The target is a type II toxin-antitoxin system RelE family toxin from Shinella sp.

Target sequence: MKKVIYSKHVLKAFNQMPADDVRRIRSKFLQYASDPASMANNVKRLQGLEYYRLRVGDWRAIFREDGLIVDVIKVARRDTIYKGIPE

Starting nanobody, numbered sequentially along the chain: EVQLVESGGGLVQPGGSLRLSCAASGGTLGDSVTGWFRQAPGKEREFVAAIEWIYGVPAYADSVKGRFTISADNSKNTAYLQMNSLKPEDTAVYYCAKDNYRGRLDWGQGTLVTVSS

Folding the sequences together gives this model.
């Protein structure tokens, strides 16, 4: 079970989102960190990058991970998530 | 080092309910994630539920969603798993686990749940 960490940028985004959507996103990351295989259909590696995308309803979250942590760096709606993705 | 003690297991009929408790000593549950895992005979240990204590956010395995509810009581340093609508396939030893520093797990000794008519 990995530790989930949210960047300051993501925490600011959470403050501007519906509370139920924030709880769903947090819950899905907790599920991924606890049982990544169960989330295979919701997680995709971004081609050519060391980042992954988690899908939660209309929301998308960009994250990276190692053997110990899941580092969430961006959350946005599906139509805006890829704008300005770090390389 | 946190010591975890599970309780509340037993024999129950299909459709019945049980509530498991995970009491911690030697440390707090309230700064981390507490999880429940189970291991049926001849099977690998599998995830059941987890709760992140600061925000009270739960997660569940698909096989138990809607039937099981994880909760936490900071004042008692205890996590709970309410298991409803129990099925024979829920028969297992249930383990409480706490993530500690950098995602390592502390485990309890387990409590047996048997669902049989």
């Amino acid at each position: 079970m990995k530790k989930v960490i949210y960047s300051k940028h993501v925490l600011k985004a959470f403050n501007q989102m519906p509370a139920d959507d924030v709880r769903r996103i947090r819950s899905k990351f907790l599920q991924y960190a606890s049982d990544p295989a169960s989330m295979a259909n919701n997680v995709k590696r971004l081609q050519g990058l060391e980042y992954y995308r988690l899908r939660v309803g209309d929301w998308r979250a960009i994250f990276r991970e190692d053997g110990l942590i899941v580092d969430v760096i961006k959350v946005a709606r599906r139509d805006t998530i890829y704008k300005g993705i770090p390389e | 080092e946190v010591q975890l003690v599970e309780s509340g297991g037993g024999l129950v009929q299909p459709g019945g309910s049980l509530r498991l408790s995970c009491a911690a000593s030697g440390g707090t549950l309230g700064d981390s994630v507490t999880g429940w895992f189970r291991q049926a005979p001849g099977k690998e240990r599998e995830f059941v539920a987890a709760i992140e204590w600061i925000y009270g956010v739960p997660a569940y395995a698909d096989s138990v969603k809607g039937r099981f509810t994880i909760s936490a009581d900071n004042s008692k340093n205890t996590a709970y798993l309410q298991m409803n609508s129990l099925k024979p396939e829920d028969t297992a030893v249930y383990y409480c686990a706490k993530d500690n520093y950098r995602g390592r797990l502390d485990w309890g000794q387990g409590t047996l749940v048997t669902v049989s008519s």

All structures and binding effects described here were predicted by computation, not measured.

### Trial 1: Y55Q

Replacing the nanobody's CDR2 residue Y55 with glutamine was predicted to diminish binding sharply. The tyrosine had packed against target R26 and made a backbone hydrogen bond to target R23, whereas the variant had no reliable docked structure. An aromatic ring can lie flat against arginine, and glutamine probably offered too little surface to substitute.

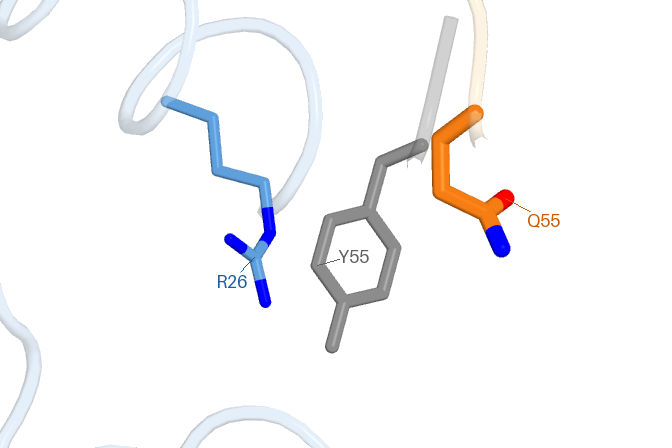
Y55Q near target R26, overlaid on the reference pose, with the old side chain gray, the new one orange and target residues blue. In every panel, a dashed line is a polar contact in that particular model; some don't hold up in repeat predictions, and the text doesn't count them.

### Trial 2: P58R

With P58R in CDR2, the design ranked lower than the reference, still the starting nanobody. Proline had formed a backbone hydrogen bond to target S27, but the arginine variant could not be placed with confidence. A long, positive side chain may have been unwelcome beside this arginine-rich helix.

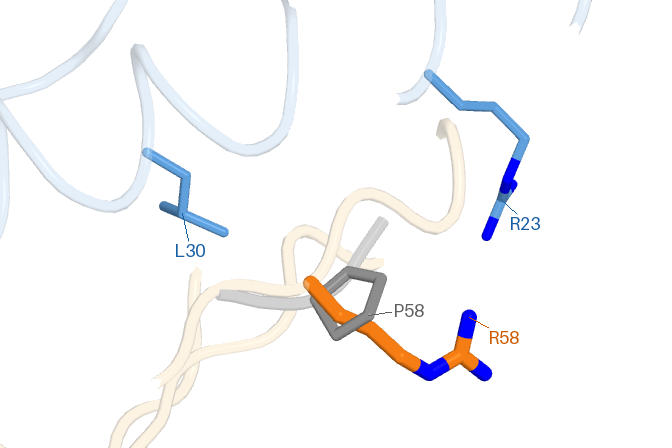
P58R overlaid on the reference pose, with target R23 and L30.

### Trial 3: P58S

The predicted effect of P58S was positive, and this became the reference. Serine kept the backbone hydrogen bond to target S27. Elsewhere, nanobody Y60 gained a backbone hydrogen bond to target Q31, and D99 a salt bridge to target K3. Nanobody Y55 and G56 lost their backbone bonds to target R23, while K65 was no longer close to the like-charged target K28. Removing proline's rigid ring may have let the nanobody settle more favorably.

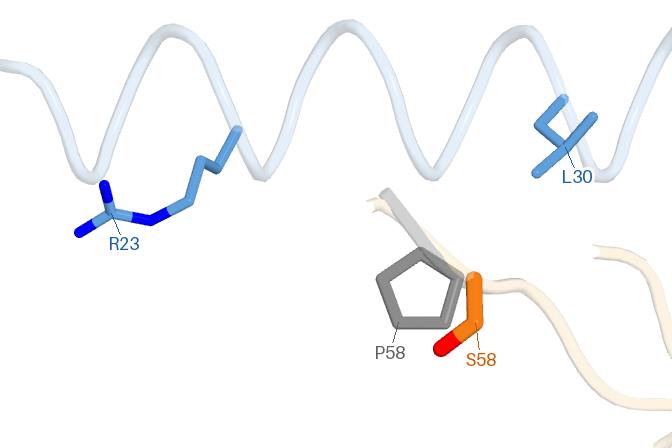
P58S with target R23 and L30.

### Trial 4: I51D and E52F

Together, the CDR2 replacements I51D and E52F were expected to reduce affinity greatly. I51 had only grazed target L30, and E52 both R26 and L30; the variant yielded no dependable pose. Putting a charge in place of isoleucine could have disturbed the fold, or losing the acid near R26 could have mattered, but these effects were not separated.

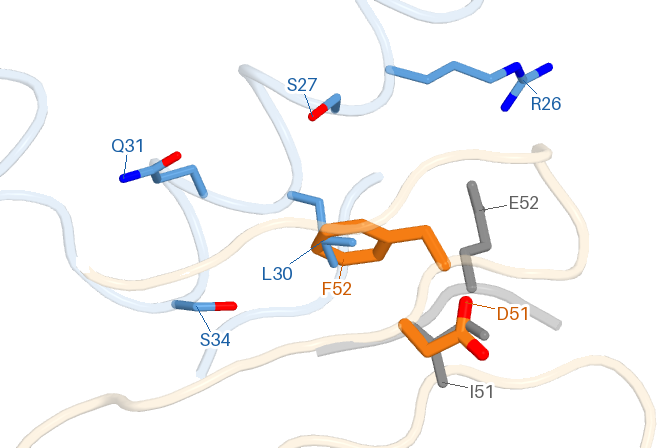
I51D and E52F overlaid on the reference pose, with target R26, S27, L30, Q31 and S34.

### Trial 5: Y55D

Y55D ranked far lower. Tyrosine's packing on target R26 gave way to an uncertain binding mode. Although aspartate can pair with arginine, this position seemed to need a broad surface more than an opposite charge.

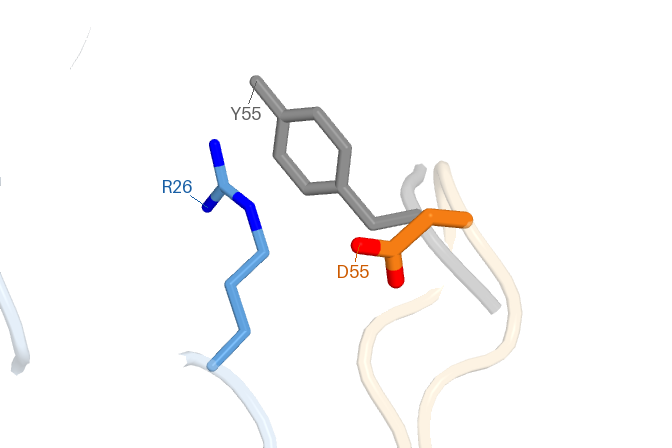
Y55D overlaid on the reference pose, beside target R26.

### Trial 6: A59V and G103S

Combining A59V in CDR2 with G103S in CDR3 had a negative predicted effect. Valine retained alanine's contacts with target L30 and Q31 and added S27. Serine, like glycine, only brushed target K3, L68 and I69. However, the backbone bond from nanobody S58 to target S27 and the salt bridge from D99 to target K3 disappeared. Extra bulk may have shifted the interface, though neither replacement could be blamed individually.

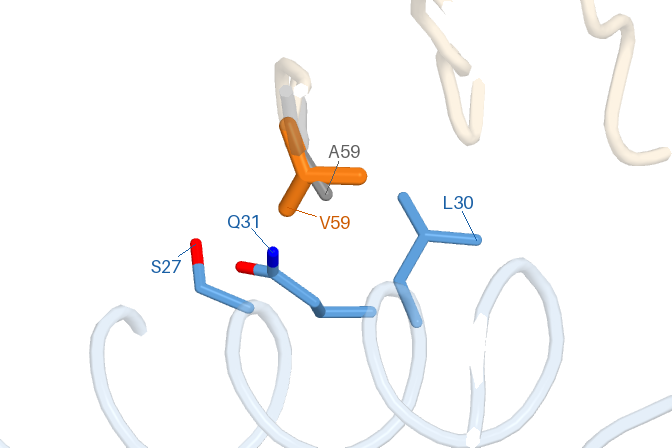
A59V with target S27, L30 and Q31.

### Trial 7: A59W

A59W was predicted to diminish binding severely. Alanine had nestled against target L30 and Q31, and with tryptophan no convincing complex emerged. The nanobody probably lay too close to the helix here to admit a large ring.

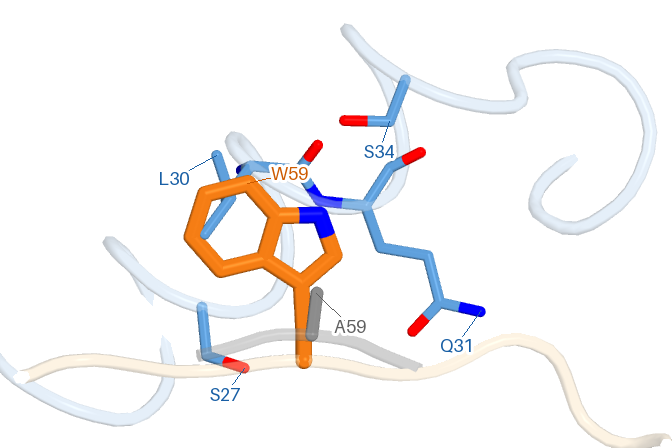
A59W overlaid on the reference pose, with target S27, L30, Q31 and S34.

### Trial 8: Y55L and S58Q

The pair Y55L and S58Q ranked much lower. Y55 had rested on target R26 and S58 had bonded to target S27, but the variant's placement was unreliable. Losing the ring fitted the earlier pattern at 55, although the longer side chain at 58 might also have contributed.

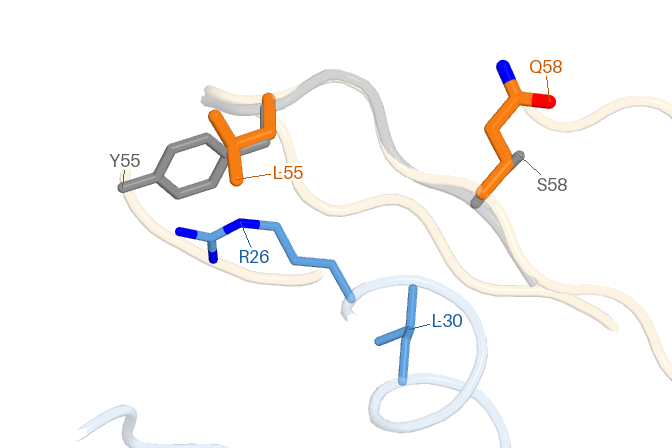
Y55L and S58Q overlaid on the reference pose, with target R26 and L30.

### Trial 9: S58T

S58T left predicted binding essentially unchanged, so serine stayed. Threonine made the same backbone hydrogen bond to target S27, suggesting that an extra methyl group on a small, neutral residue was tolerated.

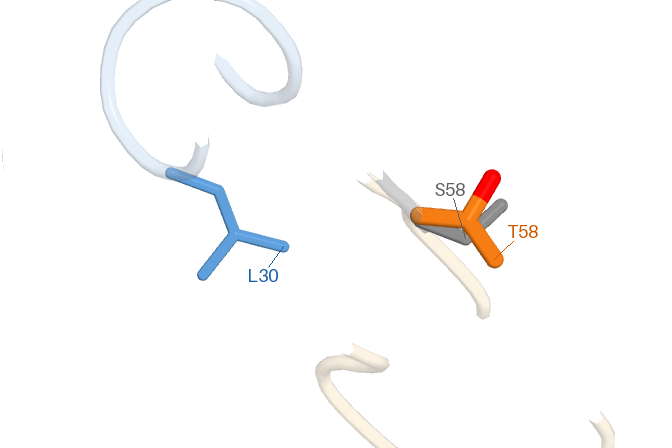
S58T beside target L30.

### Trial 10: A50E

For A50E in CDR2, the predicted effect was strongly negative. Alanine had packed on target L30, while the glutamate variant found no well-defined pose. A larger, charged group was probably a poor match for a tight hydrophobic contact.

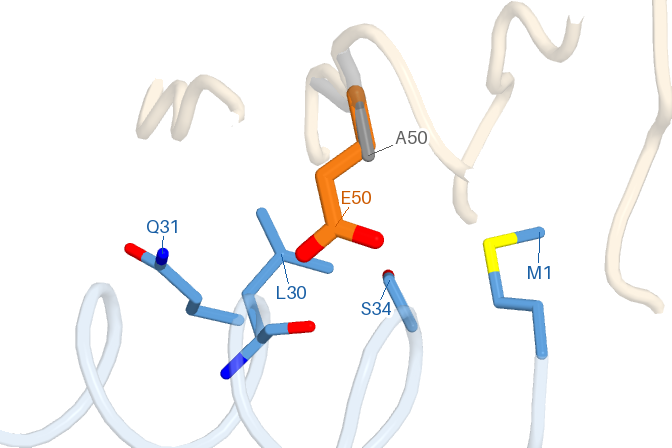
A50E overlaid on the reference pose, with target M1, L30, Q31 and S34.

### Trial 11: Y55W

Y55W was expected to enhance affinity and was carried forward alongside P58S. Where tyrosine had packed only on target R26, tryptophan also covered V22 and R23. Its larger ring system plausibly reached both the valine and the arginines' long side chains, supplying the surface that glutamine and aspartate lacked.

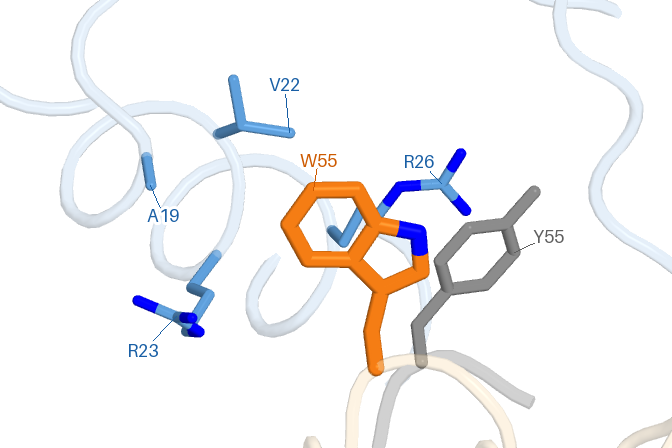
Y55W with target A19, V22, R23 and R26.

### Trial 12: S58D

S58D ranked far below the new reference. The backbone bond to target S27 survived, and nanobody G56 regained its bond to target R23. But W55 lost its packing on target V22 and R23, the reference's salt bridge between nanobody E52 and target R26 broke, and nanobody K65 again approached target K28. The added charge may have repositioned CDR2 at the expense of its neighbors.

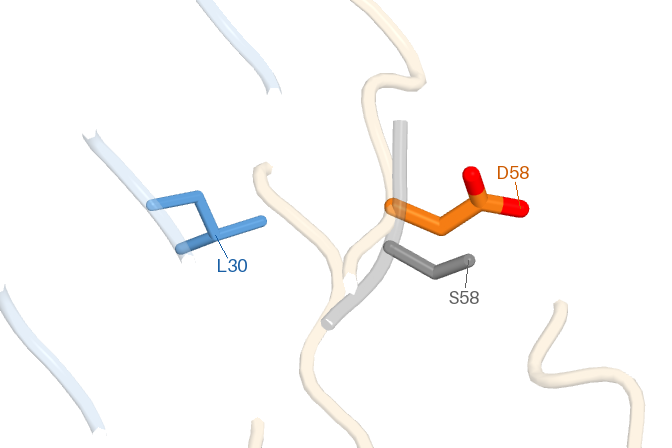
S58D beside target L30.

### Trial 13: D99V

In CDR3, D99V made no appreciable difference to predicted affinity and was not kept. Aspartate's salt bridge to target K3 was exchanged for valine packing on M1 and K3, and nanobody Y101 gained a backbone hydrogen bond to K3. These contacts apparently offset the lost charge pair.

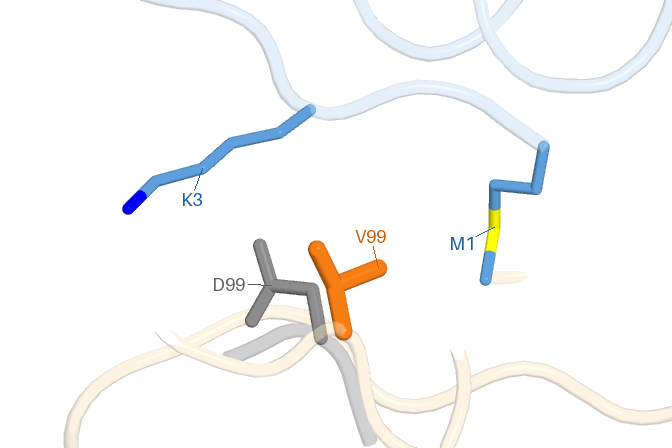
D99V with target M1 and K3.

### Trial 14: A50W and D99E

A50W with D99E was expected to reduce affinity substantially. A50 had contacted target L30 and D99 had paired with target K3, but the variant could not be docked reliably. Crowding by tryptophan seemed the likelier cause, since glutamate preserved the charge at 99, though neither replacement was tested alone.

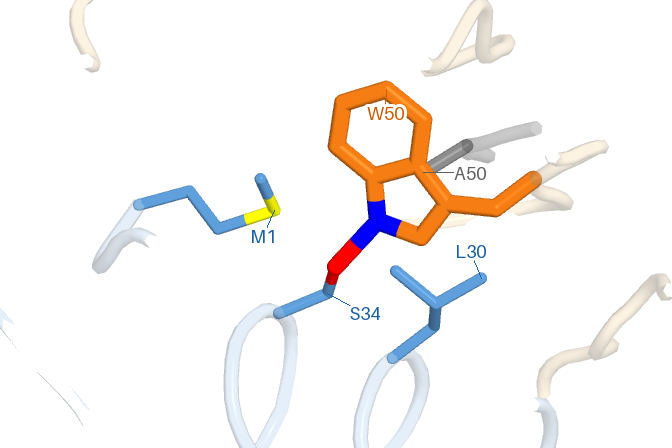
A50W with target M1, L30 and S34.

### Trial 15: A50V

The predicted effect of A50V was markedly negative. Valine still packed on target L30, which nanobody E52 now contacted too. However, E52 lost its salt bridge to target R26, and W55 its packing on target V22 and R23. Even modest hydrophobic bulk appeared to displace CDR2, pointing to size as a constraint shared by the variants at 50.

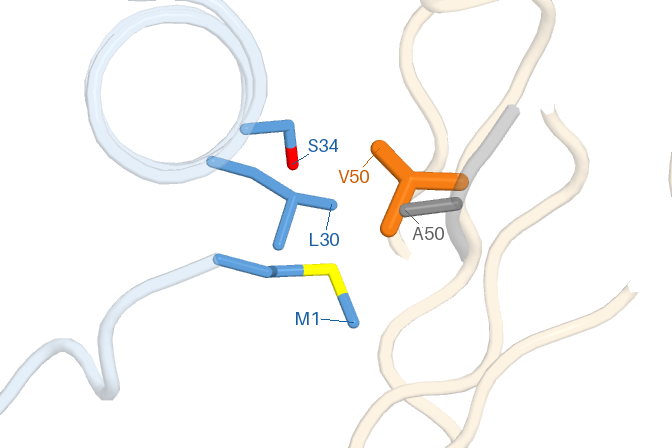
A50V with target M1, L30 and S34.

### Trial 16: I54S and G103A

I54S in CDR2 together with G103A was predicted to boost binding, and both were kept. Neither isoleucine nor serine at 54 had a persistent target contact. Alanine at 103 packed on target K3, where glycine had only skimmed K3, L68 and I69. The added methyl offered a plausible explanation, but an indirect benefit from I54S could not be excluded.

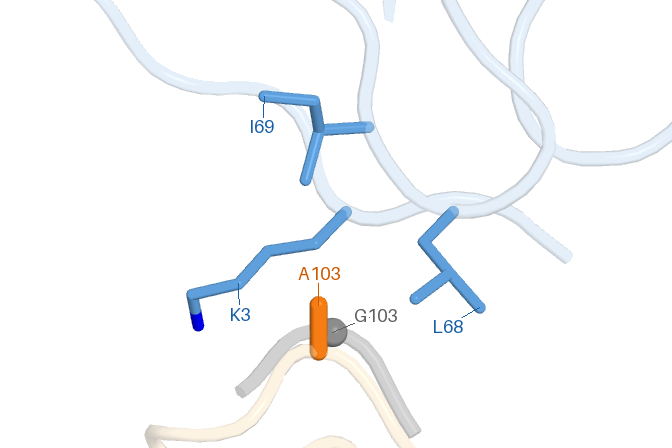
G103A with target K3, L68 and I69.

### What the target wants from a binder

The best design carried I54S, Y55W, P58S and G103A. It ranked far higher than the starting nanobody and had a confidently predicted interface.

Final sequence: EVQLVESGGGLVQPGGSLRLSCAASGGTLGDSVTGWFRQAPGKEREFVAAIEWSWGVSAYADSVKGRFTISADNSKNTAYLQMNSLKPEDTAVYYCAKDNYRARLDWGQGTLVTVSS

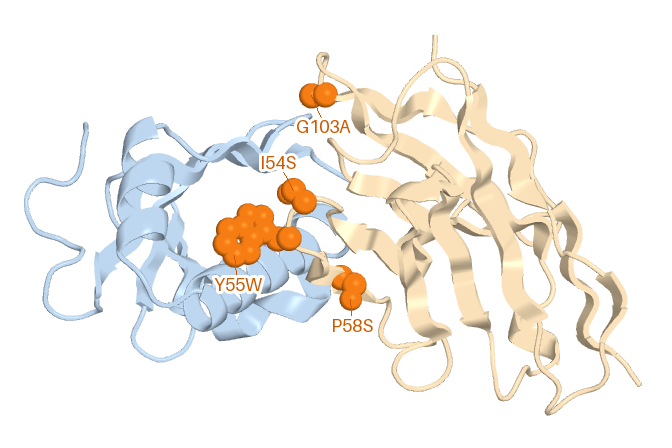
The final complex, with the target pale blue, the nanobody pale orange and side chains differing from the start as orange spheres.

The predictions favored a close CDR2 fit along the target helix. That meant a large aromatic at nanobody position 55, best tryptophan, over target V22, R23 and R26; small, neutral serine or threonine at 58; and alanine at 50 and 59 against target L30. Nanobody E52 paired with target R26, V57 packed on the same helix, and framework F47 and Y60 extended the contact to target Q31, S34 and D35.

Around target M1 and K3, nanobody position 99 accepted aspartate or valine, and alanine at 103 was favored in combination with serine at 54. Nanobody V33, F37 and L105 covered target M1 and R104 packed on target L68, though none was varied.

The predictions argued against added bulk at 50 or 59, either charge at 58, and giving up the aromatic ring at 55.